# Side-chain replacements in a minibinder against ABHD10

The starting design was a 63-residue minibinder that laid its fifth strand alongside a strand of the target, the palmitoyl-protein thioesterase ABHD10. All structures were computed rather than measured, and each verdict on binding is a prediction from the modeled interface.

Target: MPATAEELRYRVSVEDDELATVVTQPTGNAVSCMVLMLHGGPGGEKDGPEQLYANLARQLAELGIASVRFDFRGCGESTGRYRDMTIRRQVHEMRAVREFVDERFRPGAWVLIGESFGATIGLSDLDPAYKAIVMLWPAIWLLDGTFESYLNPEHLESAEREGFSEIDGEQIGLDFLHELQQVVDVSAPLVDLATPVLFIHGTADREVPFQQSVRAAELVGGARKVVVINDGDHCLERPHEREIVHRETVTWIAAHL

Starting binder: MRIFYNDDGNLFDLEDLENLMKEMDPDIKPKFEFEPDKLTISFFDKDGEYLYEIDFINPKKEQ

Computed backbone of the complex, before any changes:
């Protein structure tokens, strides 16, 4: 079978750390568009839950669309410790990857996909020049969902004592908990945003209520669409759900280039 | 608002969407399009201009 794309692997420097980065480049095409794919957490990595981003990268490449995905620090194959994670640090990591790709590939346009907490990071430093945005079960009002329990006194006390608390199988650092106390809403960049935005969310999401995507779409000033999947969980990992996620995402991006 | 059933026969509860619509400009008008496994709600302004849409998809559920 002839390949439709190359996977190019890089280590992108951020301070004393390295970000494991994959660029999927269509064979024989100039890079007119680059899709940035931001994974969520805790426990996330550049390929996404159940190969979300690896599969999207392949499908987009079949349409001549390049993509970049990377592991945030302390995730997957990147260096660093997850206990040092904060929104501010992950925004810096996203910027480093954007700058590396701009320098090396000089794409004509950018598109953003943010998944779960990856959407939080994308919204925390939203580029108004994105041609399209896809928000997959995005965390936007952070304390309306699972993050609310991160601020339980037991977690704060443990983090004050140890520098971190064990939450959801990960070490969550004191700096992030303090950040959560001050950063609870990342919706402002969506207000009257002209960029086309697609939201996808499952009704059975116990980590982020699907109503966040509905409310977020109300804020957008330009083209927007919400896809709500009945009985879908946080990551829409069932094959028939994932097929919808891929189809809607690829269709949205292709329609707005 | 009770618009369709999933495979288990449960009503899909859109109460949060209805509350959001009550907070919207009262001149915004929804139109409903029913398909076997999808409900589309399209929103229009007072002049009939399309604004945006929400697809509620009821994919085949594992029993």
């Amino acid at each position: 079978m002839p390949a439709t794309a190359e996977e190019l692997r890089y280590r992108v420097s951020v301070e004393d750390d390295e970000l494991a980065t994959v660029v999927t480049q269509p064979t024989g095409n100039a890079v007119s568009c680059m899709v940035l794919m931001l994974h969520g957490g805790p426990g996330g990595e550049k390929d996404g839950p159940e190969q979300l981003y690896a599969n999207l990268a392949r499908q987009l490449a079949e349409l001549g669309i390049a993509s970049v995905r990377f592991d945030f620090r302390g995730c997957g194959e990147s260096t660093g410790r997850y206990r040092d994670m904060t929104i501010r640090r992950q925004v810096h990591e996203m910027r480093a990857v954007r700058e590396f790709v701009d320098e090396r590939f000089r794409p004509g346009a950018w598109v953003l996909i943010g998944e779960s907490f990856g959407a939080t990071i994308g919204l925390s430093d939203l580029d108004p020049a994105y041609k399209a945005i896809v928000m997959l079960w995005p965390a936007i009002w952070l304390l309306d969902g699972t993050f609310e329990s991160y601020l339980n006194p037991e977690h704060l006390e443990s983090a004050e004592r140890e520098g971190f608390s064990e939450i959801d199988g990960e070490q969550i650092g004191l700096d992030f908990l303090h950040e959560l106390q001050q950063v609870v809403d990342v919706s402002a960049p969506l207000v009257d945003l002209a960029t086309p935005v697609l939201f996808i969310h499952g009704t059975a999401d116990r980590e982020v209520p699907f109503q966040q995507s509905v409310r977020a779409a109300e804020l957008v000033g330009g083209a927007r669409k919400v896809v709500v999947i009945n009985d879908g969980d946080h990551c829409l990992e069932r094959p028939h759900e994932r097929e919808i996620v891929h189809r809607e995402t690829v269709t949205w991006i292709a329609a707005h280039l | 608002m009770r618009i369709f059933y999933n495979d288990d026969g449960n009503l899909f509860d859109l109460e949060d969407l209805e509350n959001l619509m009550k907070e919207m400009d009262p001149d915004i008008k929804p139109k409903f399009e029913f398909e076997p496994d999808k409900l589309t709600i399209s929103f229009f302004d007072k002049d009939g201009e399309y604004l945006y849409e929400i697809d509620f998809i009821n994919p085949k559920k594992e029993q």

Binder residues E53, D55 and I57 formed backbone hydrogen bonds with target V226, V228 and N230, while D55 made a salt bridge with target K225. The binder's first helix met a target helix at Q211 and V214, and binder P59 rested against target I229, H240 and I244. Each step was compared with its parent, the best design up to then.

## Step 1: N6Y

N6Y, in the first strand, ranked about level with the parent. The asparagine had hydrogen-bonded to target D231, whereas tyrosine found no lasting partner, suggesting that the bond was dispensable. N6 stayed.

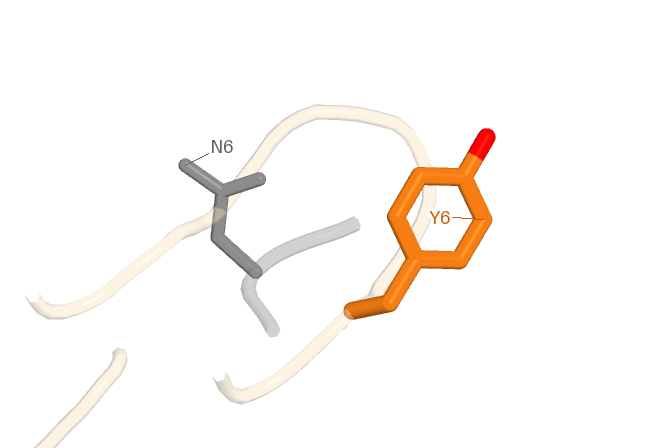
N6Y with the old binder laid onto the new pose, old side chain gray and new orange; target residues, blue in close-ups, are too distant to appear here. The close-ups each come from a single predicted structure, whose polar contacts are dashed; the text follows the consensus of the predictions, so the two can differ.

## Step 2: I54Y

I54Y, in the pairing strand, ranked far worse and was dropped. Isoleucine had nestled against target V214 and V226, and with tyrosine the binder could not be placed reliably. A large ring with a polar tip probably did not fit between these valines.

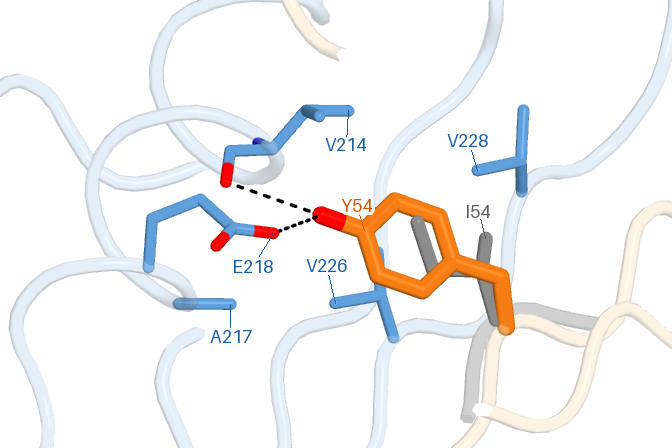
I54Y with target V214, A217, E218, V226 and V228.

## Step 3: F12I

The second-strand replacement F12I left predicted binding essentially unchanged and was not kept. Phenylalanine had only grazed target T203 and N230, and isoleucine made no persistent contact. Hydrogen bonds from binder Y52 and N58 also disappeared, at no apparent cost.

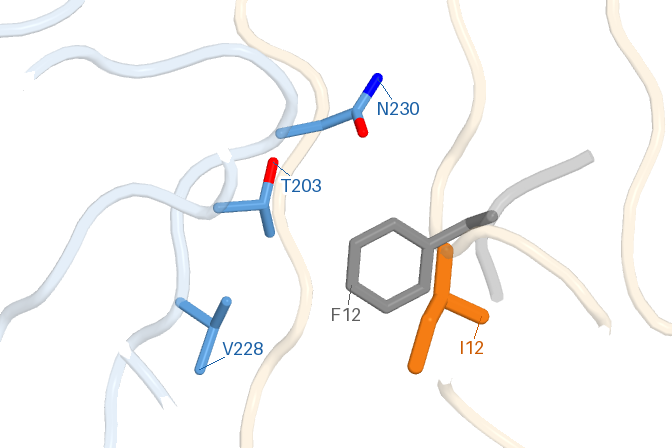
F12I with target T203, V228 and N230.

## Step 4: N6Q and I54M

Together, N6Q and I54M performed much like the parent, which stayed. Q6 lost the bond to target D231, while M54 retained target V214 and V226 and also reached V228. Flexible, nonpolar methionine may have adapted to a space that tyrosine could not.

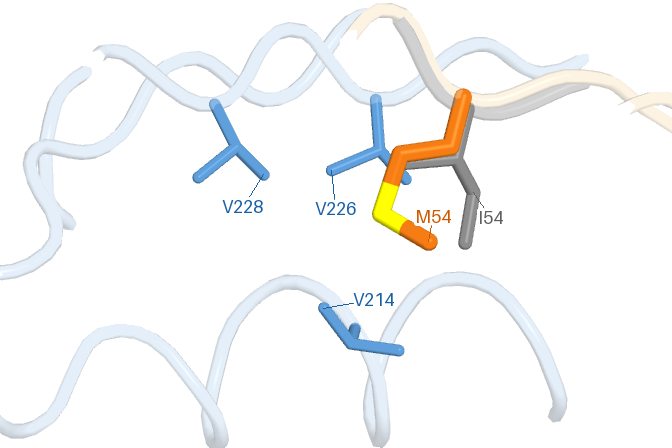
I54M with target V214, V226 and V228.

## Step 5: L51D and F56L

L51D with F56L, both in the fifth strand, underperformed in silico and was discarded. D51 turned a marginal contact with target R224 into a salt bridge, and binder E23 gained another with target R215. L56 touched target V228, as phenylalanine had. These contacts did not explain the decline.

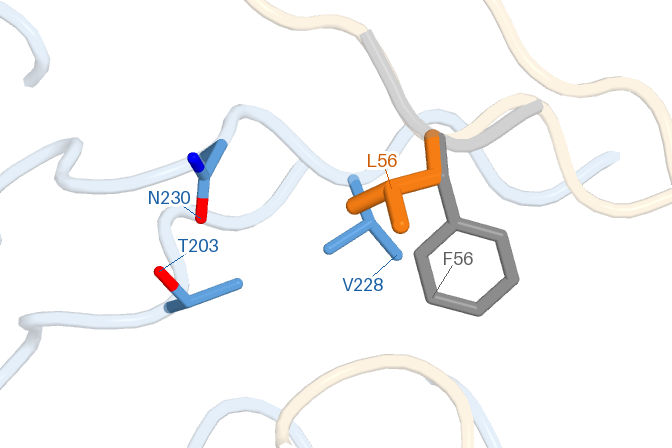
F56L with target T203, V228 and N230.

## Step 6: Y52F and N58E

Combining Y52F and N58E made little difference to the ranking, and neither was retained. Without its hydroxyl, residue 52 lost a hydrogen bond to target E218 but lay against A217, E218 and R224. In the loop after the strand, E58 preserved the hydrogen bond to target N230 while bringing a negative charge near D231. The replacements could have been neutral or could have offset each other.

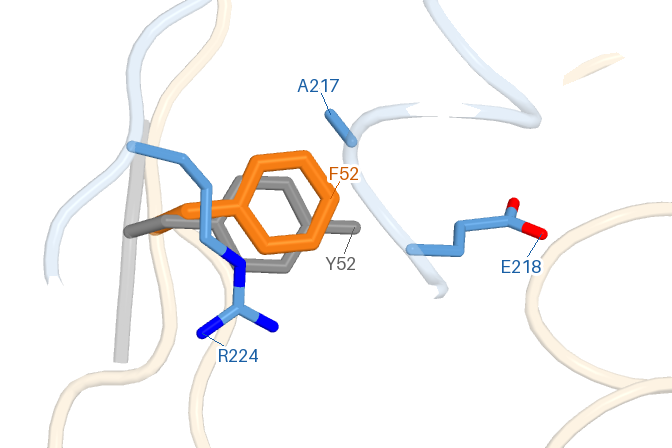
Y52F with target A217, E218 and R224.

## Step 7: I54V and F56Y

I54V plus F56Y was predicted to diminish binding, so the parent stood. The shorter V54 kept target V226 but no longer reached V214. Y56 added contacts with target T203 and N230, including a hydrogen bond to the latter. Lost packing at 54 was a plausible cause, though neither replacement was tested alone.

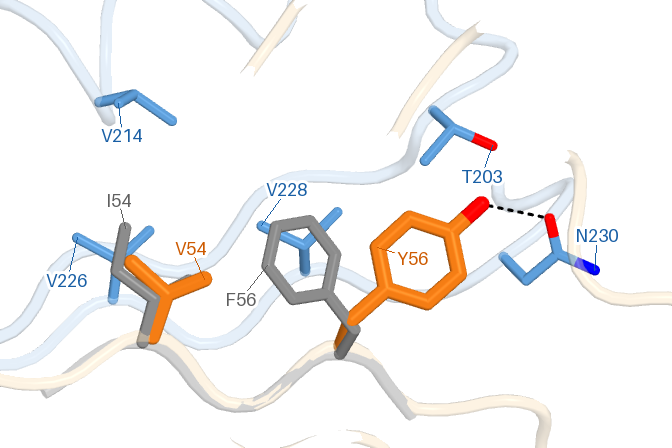
F56Y and I54V with target T203, V214, V226, V228 and N230.

## Step 8: F4G and K61E

The ranking hardly moved with F4G and K61E, and both were left behind. Position 4, in the first strand, had no stable target contact in either form. In the tail, K61 had only brushed target H240, so glutamate had little contact to lose.

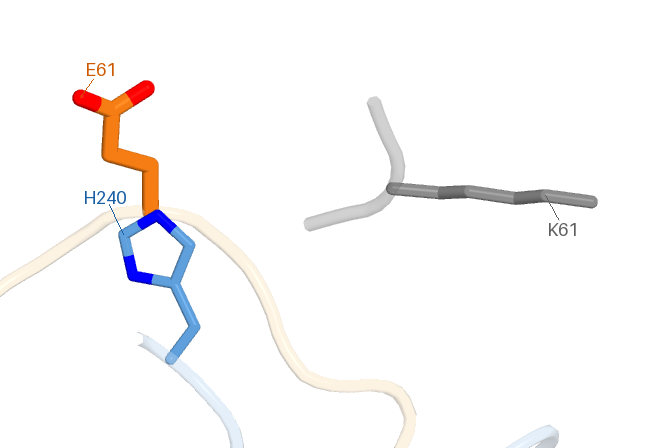
K61E with target H240, the old binder laid onto the new pose.

## Step 9: L20P and P59Y

L20P with P59Y ranked worse and was rejected. Helix residue 20 shifted from target V214 to R215, and Y59 lost the proline's seat on target I229, H240 and I244. Proline lacks the backbone NH that a helix uses, so helix distortion, lost loop packing or both may have contributed.

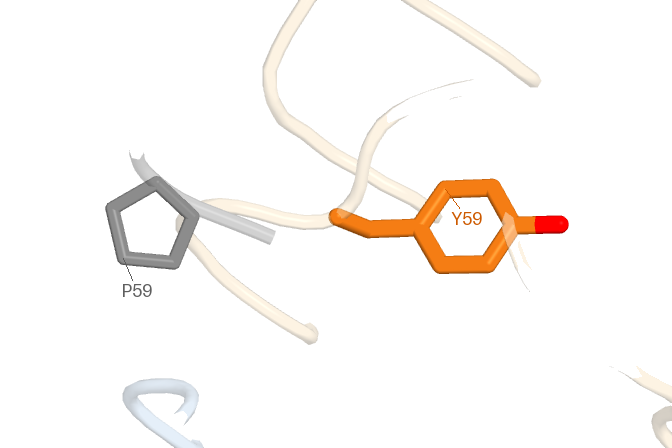
P59Y with the old binder laid onto the new pose and no target residue near enough to draw.

## Step 10: E53P and F56V

E53P with F56V outperformed the parent in silico, and both were carried forward. P53 kept the contact with target K225 and the backbone bond to V226, which proline can still accept through its carbonyl. V56 remained on target V228.

The new contacts arose on the binder's helix, where L17 met target F210, L20 reached target Q211 and E23 formed a salt bridge with target R215. Binder Y52 lost its bond to target E218. Rigid proline and strand-favoring valine may have helped the binder settle, but their contributions could not be separated.

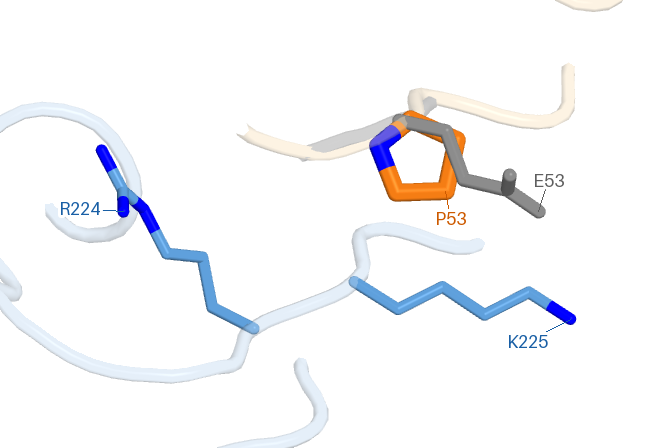
E53P with target R224 and K225.

## Step 11: N19K

N19K roughly tied with the new parent and was not adopted. Neither side chain at this helix position engaged the target consistently, which probably left the added charge with little to do.

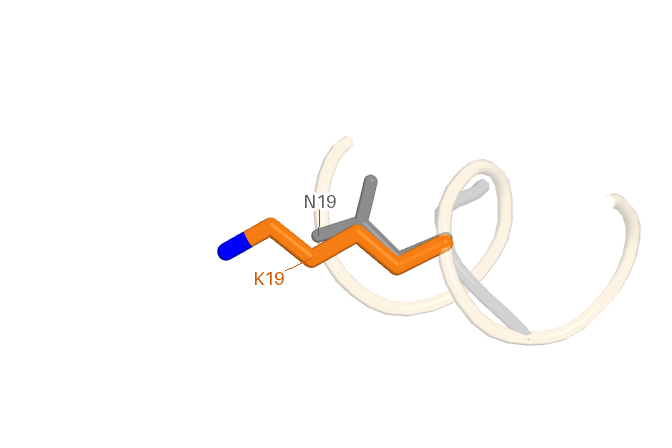
N19K, with no target residue within drawing distance.

## Step 12: L20D and L51F

L20D and L51F together ranked far worse and were dropped. The model gave no dependable placement for this binder. L20 had covered target Q211, V214 and R215, whereas L51 had merely skimmed R224. Forcing a carboxylate against nonpolar V214 was therefore the likelier cause, although it was not isolated.

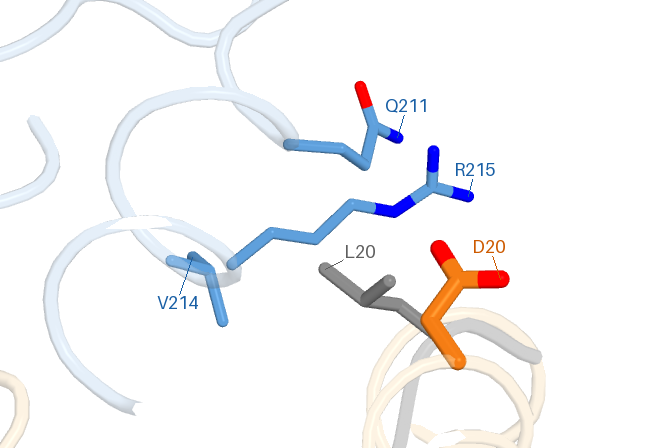
L20D with target Q211, V214 and R215.

## Step 13: L17R and L51K

Pairing L17R with L51K was predicted to diminish binding sharply, and the parent remained. R17 gave up leucine's contacts with target F210 and V214, and binder L20 lost target Q211 and R215. K51 gained a salt bridge with target E218 but sat near the positive R224. New contacts from binder M24, Y52 and E62 did not rescue the design, perhaps because the helix's hydrophobic face mattered more.

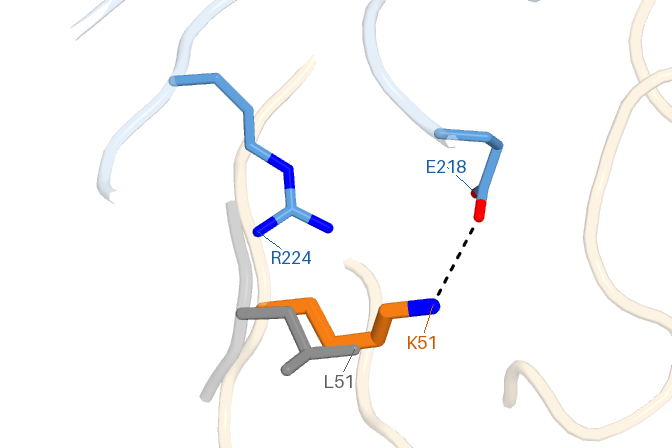
L51K with target E218 and R224.

## Step 14: P59Q and K61Q

P59Q with K61Q ranked on a par with the parent and was not kept. Q59 lost target H240 but held I229 and E241, adding hydrogen bonds to E241 and the backbone of N230 and D231. Q61 made no lasting contact. Unlike tyrosine, glutamine stayed engaged at 59, and its polar bonds may have made up for lost packing.

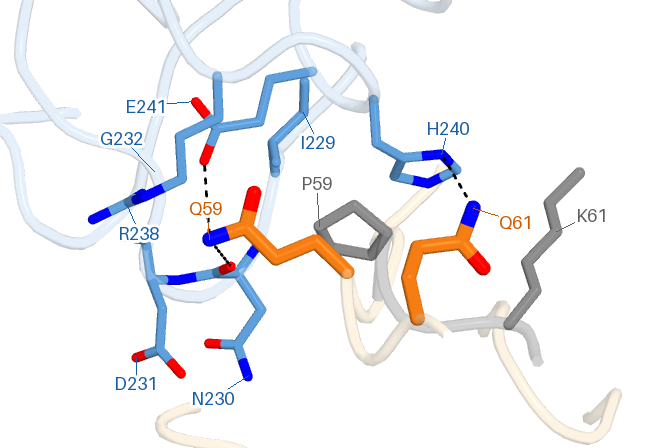
P59Q and K61Q with nearby target residues, including I229, N230, D231, H240 and E241.

## Step 15: L20I and Y52F

L20I and Y52F ranked better together and became the new parent. I20 stayed on target V214 and exchanged Q211 and R215 for F210, while F52 kept tyrosine's contacts with target A217 and R224. Binder D16 gained target T203, and binder N19 and E23 gained target Q211. L17 lost its F210 contact and E23 its salt bridge.

Since Y52F had earlier belonged to a neutral pair, isoleucine's more hydrophobic surroundings were a tempting explanation. That pair had a different parent, however, so the credit remained shared.

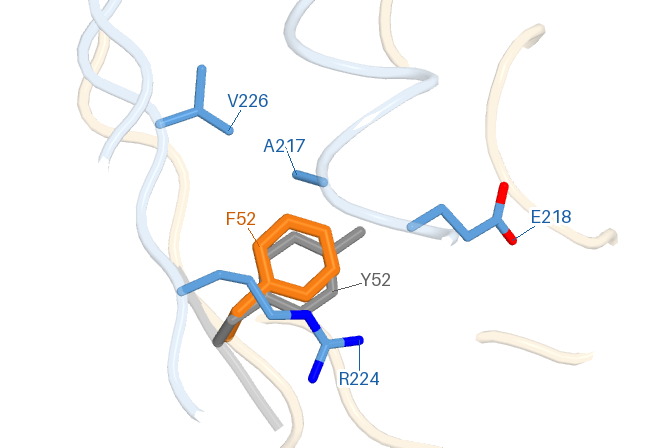
Y52F with target A217, E218, R224 and V226.

## Step 16: D25P

D25P, in the loop after the helix, was predicted to boost binding and was kept. Aspartate had made a backbone hydrogen bond to target E218 while placing two negative charges close together. Proline rested against E218 instead, and binder M24 gained contact with target V214. Relief of repulsion, perhaps with a stiffer loop, could account for the gain.

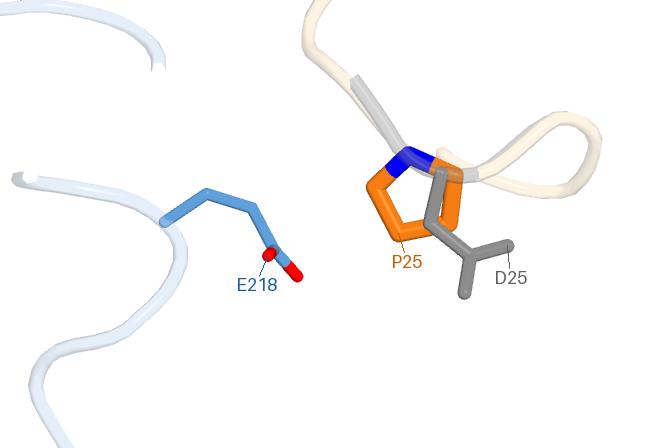
D25P with target E218.

## The resulting design

The best design carried L20I, D25P, Y52F, E53P and F56V. It ranked far better than the start, with a confidently predicted interface.

Final binder: MRIFYNDDGNLFDLEDLENIMKEMPPDIKPKFEFEPDKLTISFFDKDGEYLFPIDVINPKKEQ

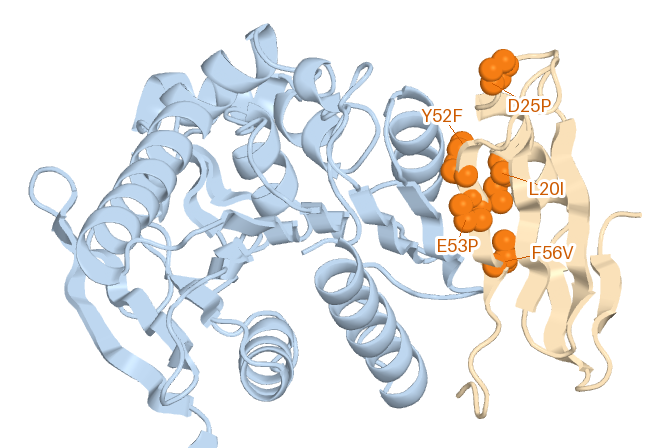
The final complex, with the target pale blue, the binder pale orange and side chains that differ from the start as orange spheres.

## What this target wants from a binder

The predictions favored a strand whose positions 53, 55 and 57 paired with the backbone of target V226, V228 and N230. D55 and I57 were never varied, so their side-chain preferences remained untested. Position 54 suited isoleucine or methionine, which spanned target V214 and V226. The preferred strand also had an aromatic ring at 52 and the combination of P53 and V56, followed by proline or glutamine at 59 against target I229.

Beside the strand, the models favored nonpolar side chains at binder 17, 20 and 24, around target F210 and V214, and proline over aspartate at 25, next to target E218.

They argued against tyrosine at 54 and, on evidence from paired replacements only, against valine at 54, arginine at 17, aspartate or proline at 20 and tyrosine at 59. Both designs that gained a salt bridge at 51 ranked lower, so preserving the hydrophobic contacts looked a better route to predicted affinity than adding charge pairs at the rim.